User: How can a small protein grip a surface that mixes acidic and basic side chains, exposed backbone and oily patches? That is the problem on this Fido domain-containing protein from Dictyobacter.

Target: MNNGYELAYLDNETAIRANQIAGESGAVRDMNGLGSAMVAPRNAALYQQSNIVEQAAILIQRIALNHPFFDGNKRAAFILGSTLLMRNGYQLAYQNEHEEMELAYTIESMIAEKKFENLVQWIEKHLIASEDKESSDIEQVMQFIAKSHPRIIKYLGEN

Starting minibinder: MTSLELADKALELIKNNPEYAQYEDRVERYKQYIEDDGGDDDDDDDPSSINGKIRGYIYQVYRAIQADIEEAAQ

Expert: Burying polar groups costs them their water, so they need new partners, while oily patches need a matching shape. All structures and outcomes here are computed, not measured. Each candidate is compared with the reference, the best design so far. Residues numbered up to 74 are the binder's, and higher ones are the target's.

User: What do Q60N and A64Y do in the binder's third helix?

Expert: The pair is predicted to be advantageous and becomes the reference. Tyr64 keeps alanine's contacts with the target's Phe144, Lys147 and Ser148 and also reaches Gln143, plausibly covering more of that helix. The shorter amide at 60 moves its hydrogen bond from the backbone of Leu92 to that of Tyr94. Either swap could be responsible.

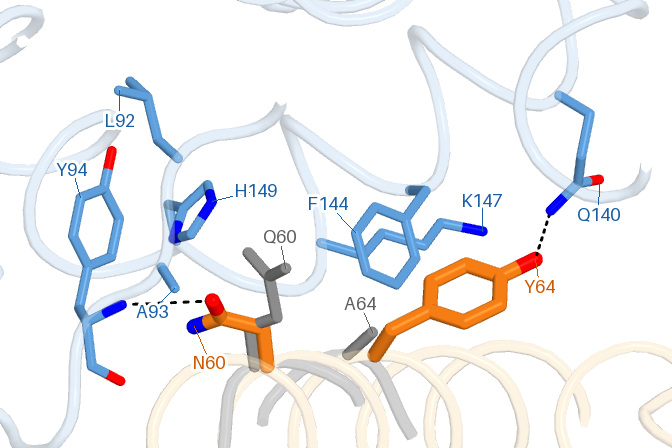
Q60N and A64Y near Leu92, Tyr94 and Phe144, with old side chains gray, new ones orange and target residues blue. The close-ups each come from a single predicted structure, whose polar contacts are dashed; a bond that most other predictions lack is treated as absent in the text.

User: What about Y33R with D45L?

Expert: Predicted binding is weaker. Position 33, in the second helix, has no steady target contact either way. Loop residue Leu45 gains a backbone hydrogen bond to Gln95, but Tyr23 and Tyr30 lose their packing on Glu134 and Ile128, respectively.

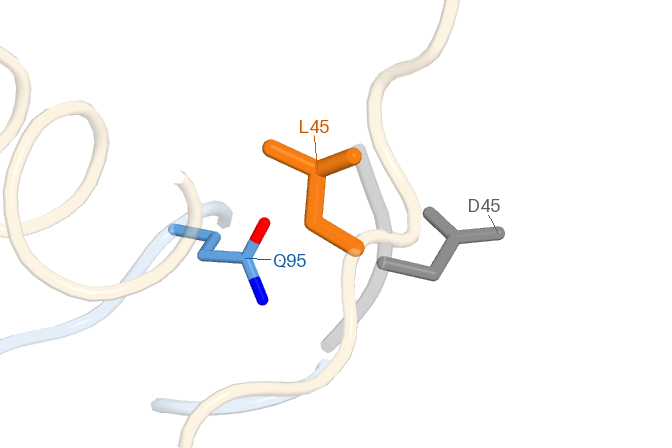
D45L beside the target's Gln95.

User: And P47R with K53W?

Expert: This candidate comes out far behind in the prediction, with no reliable placement on the target. In the reference, loop residue Pro47 rests on Lys125 and His126, while Lys53 in the third helix hydrogen-bonds to the backbone of Lys125 and Leu127. Tryptophan may be unable to imitate that slender donor, though losing the proline could also matter.

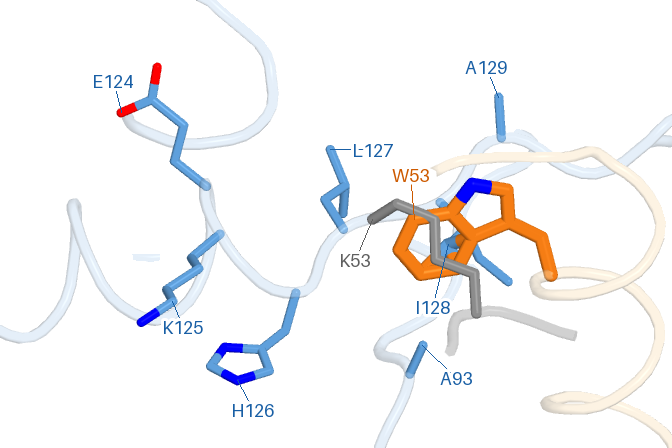
K53W near the target's Lys125, His126, Leu127 and Ile128.

User: How do N60K and Y64I fare?

Expert: They are predicted to be very damaging, and the binding arrangement becomes uncertain. A long cation replaces the amide bonded to Tyr94, and a branched side chain replaces the ring on Phe144. Either could spoil the fit.

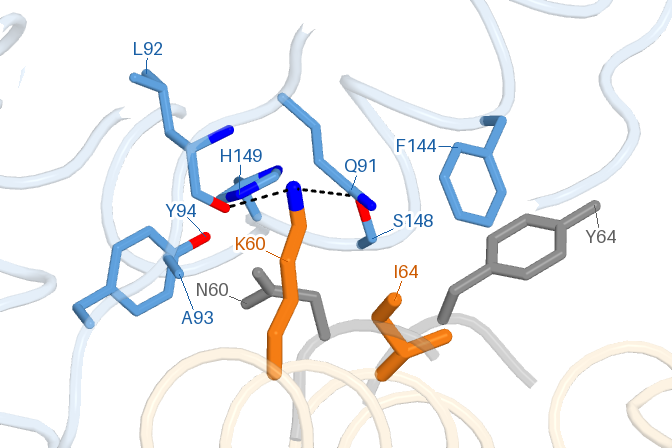
N60K and Y64I near the target's Leu92, Tyr94 and Phe144.

User: What happens with R26S and Y64Q?

Expert: The modelled interaction gets much weaker, and no trustworthy complex emerges. Besides the ring at 64, this removes Arg26, which reaches from the second helix to form salt bridges with Glu131 and Glu134 and hydrogen bonds with Gln91 and the Ala129 backbone.

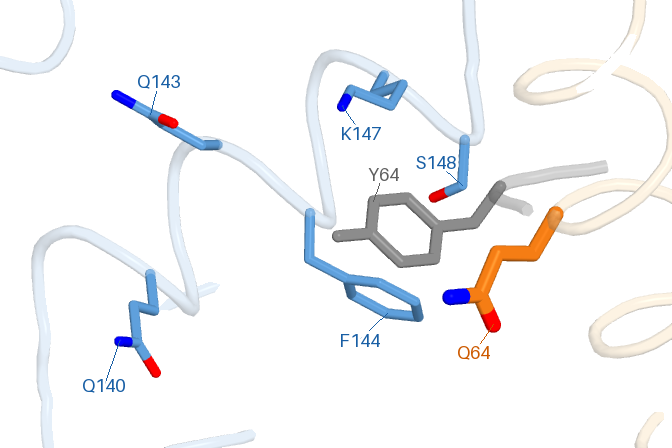
Y64Q beside the target's Gln143, Phe144 and Lys147.

User: And R26S with D44Q?

Expert: Predicted binding is again much weaker. Ser26 only rests against Glu131, without arginine's salt bridges or hydrogen bonds. Loop position 44 grazes Gln95 before and after, so arginine's loss is the likelier cause.

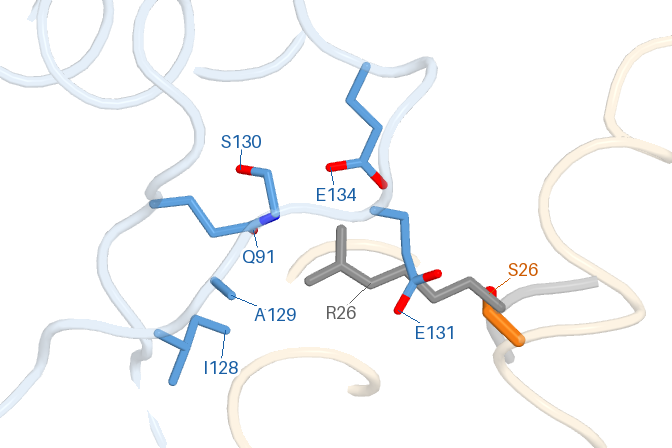
R26S near the target's Ala129, Glu131 and Glu134.

User: What do Y23F and R63P change?

Expert: The candidate comes out behind in the prediction. Phe23, in the second helix, keeps Phe144 but loses Glu134. Pro63 touches Ser148 but gives up arginine's salt bridge to Glu100 and packing on Pro150. Proline may also distort the third helix, outweighing any relief from repulsion by Arg151.

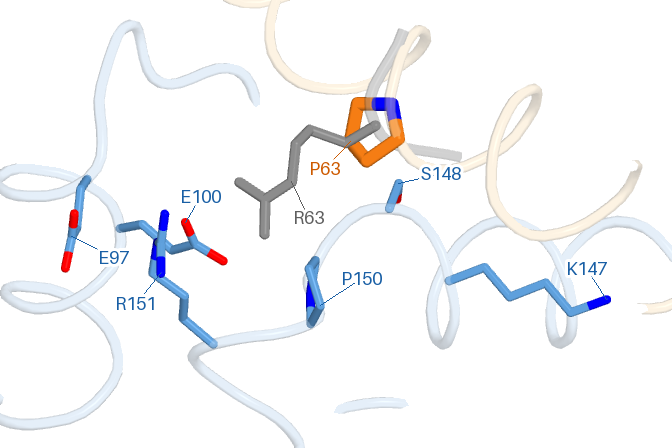
R63P near the target's Glu100, Ser148, Pro150 and Arg151.

User: How about Y59L and D68N, both in the third helix?

Expert: Predicted binding is stronger, so both enter the reference. Leu59 merely brushes Tyr94 and Gln95, where tyrosine packed, and Asn68 trades a salt bridge to Lys147 for a hydrogen bond. Those changes do not obviously explain the gain. New hydrogen bonds to Gln95 from Asp44 and Arg55 may contribute, although Asn60 loses its bond to Tyr94.

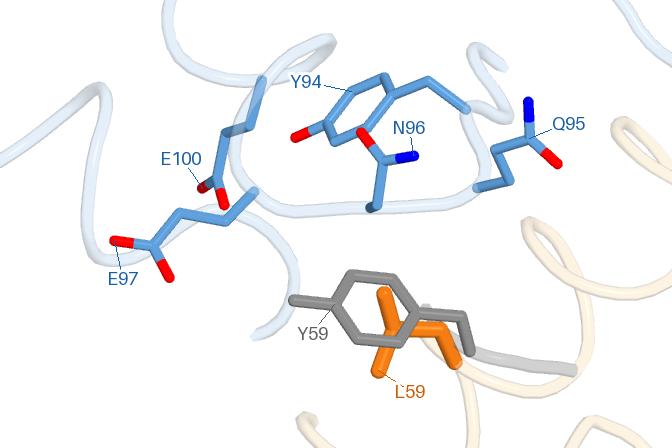
Y59L near the target's Tyr94, Gln95 and Asn96.

User: What about K53I with Y64K?

Expert: Together they are predicted to be severely damaging, leaving no dependable docking position. Isoleucine's side chain cannot donate Lys53's hydrogen bond to the Leu127 backbone, and Lys64 would bring positive charge near Lys147. Both explanations are inferences.

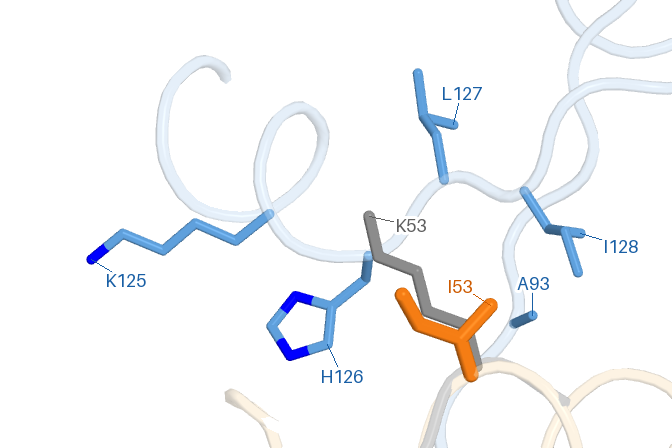
K53I laid onto the earlier design's pose, near the target's His126, Leu127 and Ile128.

User: And K53V with Y64F?

Expert: This pair also falls far behind in the prediction, with its placement unresolved. Phenylalanine keeps the ring, whereas valine loses lysine's reach and charge. That casts suspicion on position 53, without ruling out a role for tyrosine's hydroxyl.

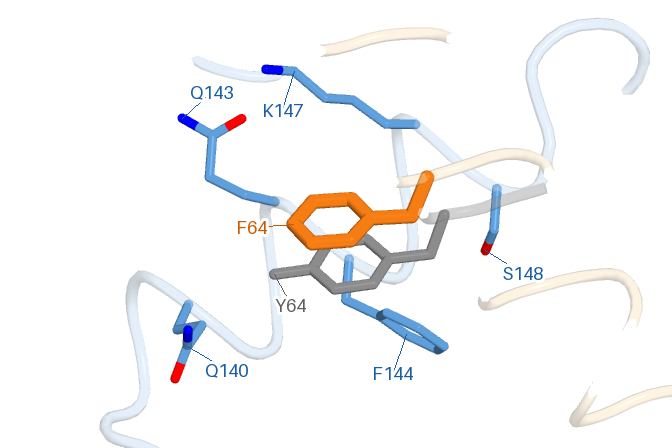
Y64F beside the target's Gln143, Phe144 and Lys147.

User: What follows from R55L and L59I?

Expert: The modelled interaction gets weaker. Both new third-helix residues lie against Gln95, but Arg55's hydrogen bond to its backbone is gone. Oily contact may be a poor substitute for that polar link.

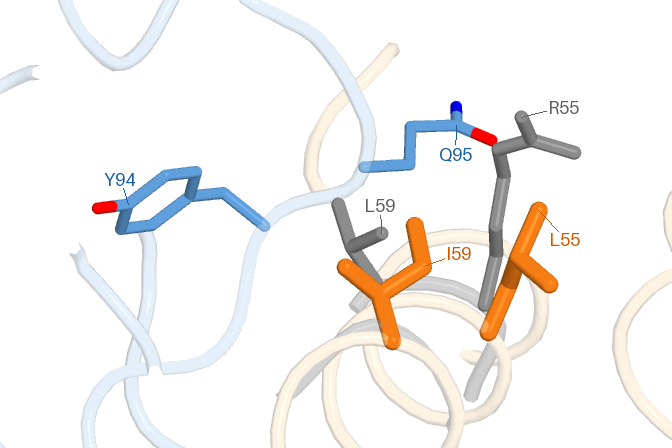
R55L and L59I beside the target's Tyr94 and Gln95.

User: How does D45L do with G52A?

Expert: The pair comes out ahead in the prediction and is carried forward. Ala52 packs on Gln95, which glycine hardly reached, and may steady the third helix. The backbones of Leu45 and Asp43 gain hydrogen bonds to Gln95 and Asn96, respectively. D45L also appeared in a losing candidate, so its value may depend on context, or the accompanying swap may decide the result.

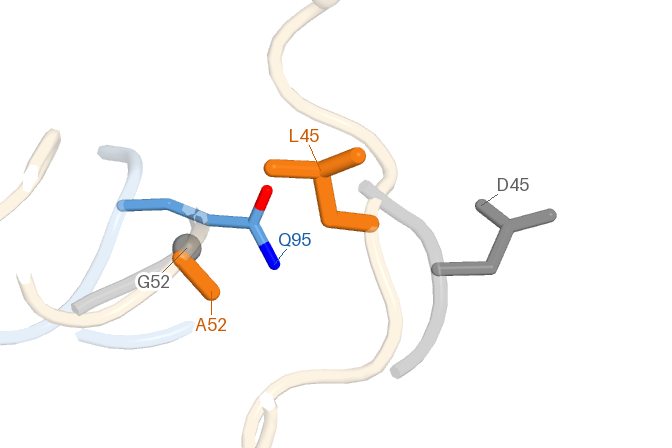
G52A and D45L around the target's Gln95.

User: What about L45Q with Y64W?

Expert: These swaps are predicted to be damaging. Gln45 keeps the backbone bond, and Trp64 touches the same residues as tyrosine. However, Val61 loses Phe144 and Tyr23 loses a hydrogen bond to Gln140, perhaps because the larger ring displaces its neighbours.

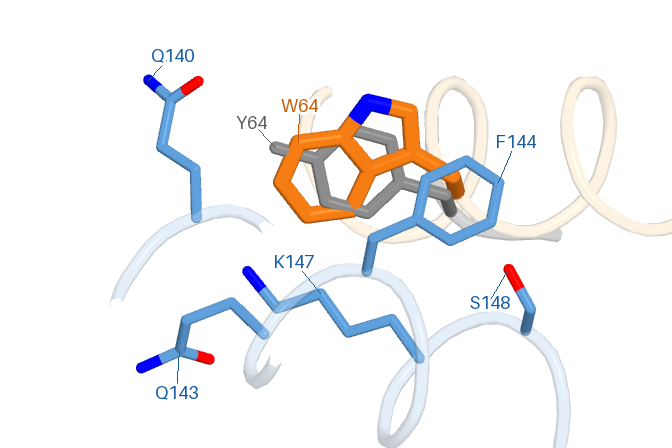
Y64W near the target's Gln140, Phe144 and Lys147.

User: And N68G with E71Q?

Expert: They are predicted to be tolerated, with essentially no change, and the reference stays. Gly68 lets go of Lys147, while position 71, late in the third helix, exchanges its salt bridge to that lysine for a hydrogen bond. Charge pairing here seems dispensable.

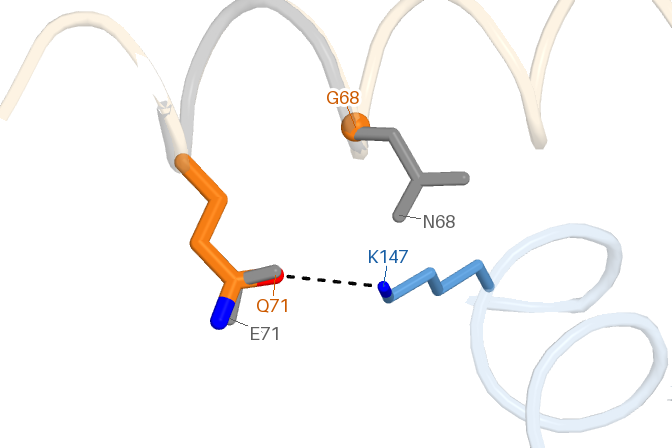
N68G and E71Q beside the target's Lys147.

User: How do I54M and Y64E fare?

Expert: Predicted binding is far weaker. Position 54, in the third helix, only skims Ile128 either way. Glu64 loses Gln143 and forms no salt bridge with Lys147, and the Tyr23–Gln140 and Val61–Phe144 contacts disappear. Glutamate probably suits this partly oily patch poorly, though methionine could disturb the binder's own packing.

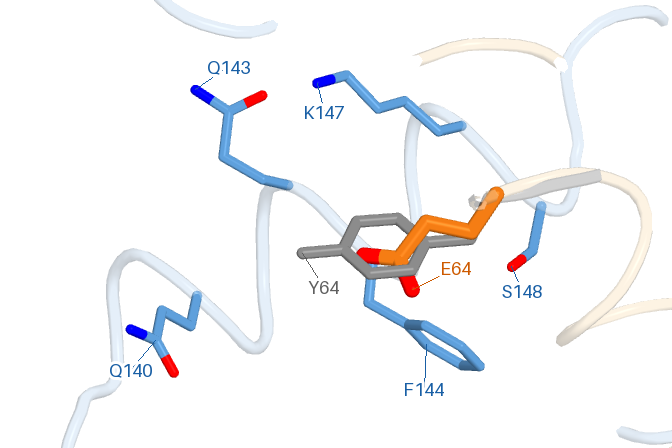
Y64E beside the target's Gln143, Phe144 and Lys147.

User: What do R29Y and R55Q do?

Expert: The modelled interaction gets much weaker. In the second helix, Tyr29 loses arginine's salt bridge to Glu131, and nearby Arg26 loses its own to Glu134. Gln55 no longer bonds to the Gln95 backbone. Arginine's charge and reach plausibly matter at one or both positions.

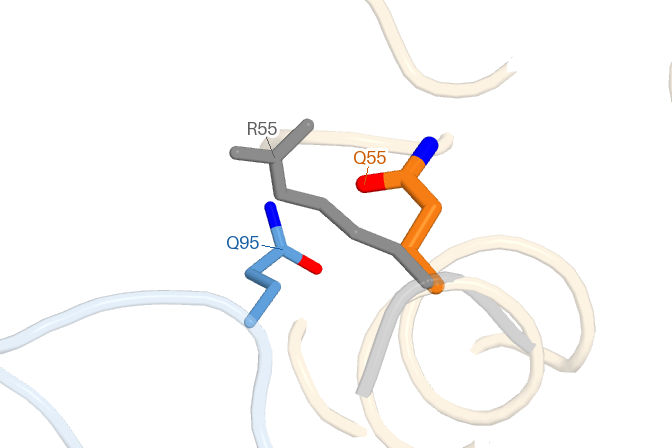
R55Q beside the target's Gln95.

User: And N60G with N68R?

Expert: This candidate ends up far behind in the prediction. By now the reference's Asn60 hydrogen-bonds to Gln91, the Leu92 backbone and Ser148, and packs on Phe144. Glycine loses those bonds, while Arg68 puts positive charge beside Lys147. Both could hurt.

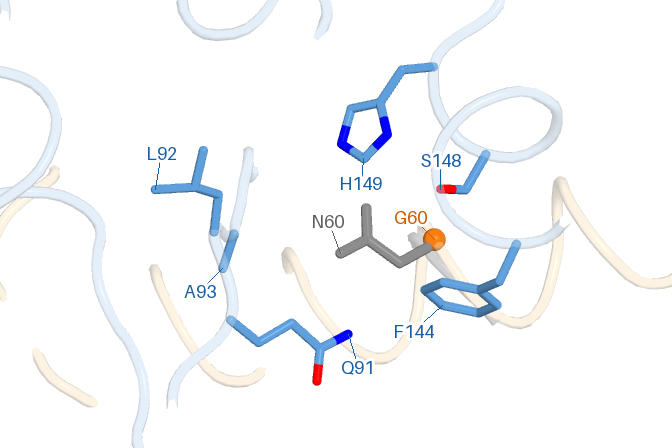
N60G near the target's Gln91, Leu92, Phe144 and Ser148.

User: Which design is best overall, and what does this target want?

Expert: The best carries D45L, G52A, Y59L, Q60N, A64Y and D68N. Its predicted binding is much stronger than the starting design's, and its interface is modelled with confidence.

Final minibinder: MTSLELADKALELIKNNPEYAQYEDRVERYKQYIEDDGGDDDDDLDPSSINAKIRGYILNVYRYIQANIEEAAQ

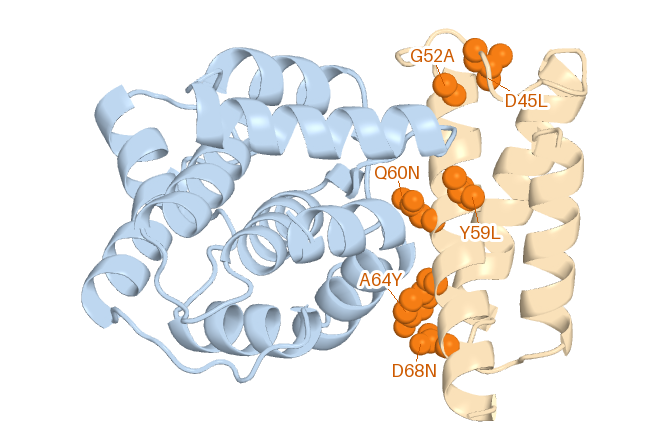
The final complex, with the target pale blue, the binder pale orange and side chains that differ from the start as orange spheres.

Because the swaps came in pairs, individual preferences remain inferences. The predictions favor Tyr64 against the target's Gln143, Phe144 and Lys147, with Tyr23 and Val61 also packing on Phe144 and a compact amide at 60 reaching Gln91 and Leu92. They favor arginines at 26 and 29 for the acidic patch of Glu131 and Glu134, and at 63 for Glu97 and Glu100. Exposed target backbone appears to suit long donors, with Lys53 at Leu127 and Arg55 at Gln95. Gln95 also takes packing from a small Ala52 and hydrogen bonds from the binder's loop backbone.

Neutral polar partners seem sufficient for Lys147. The predictions argue against positive charge beside it, proline at 63, hydrophobic replacements for Lys53 or Arg55, and giving up Arg26, Asn60 or Tyr64.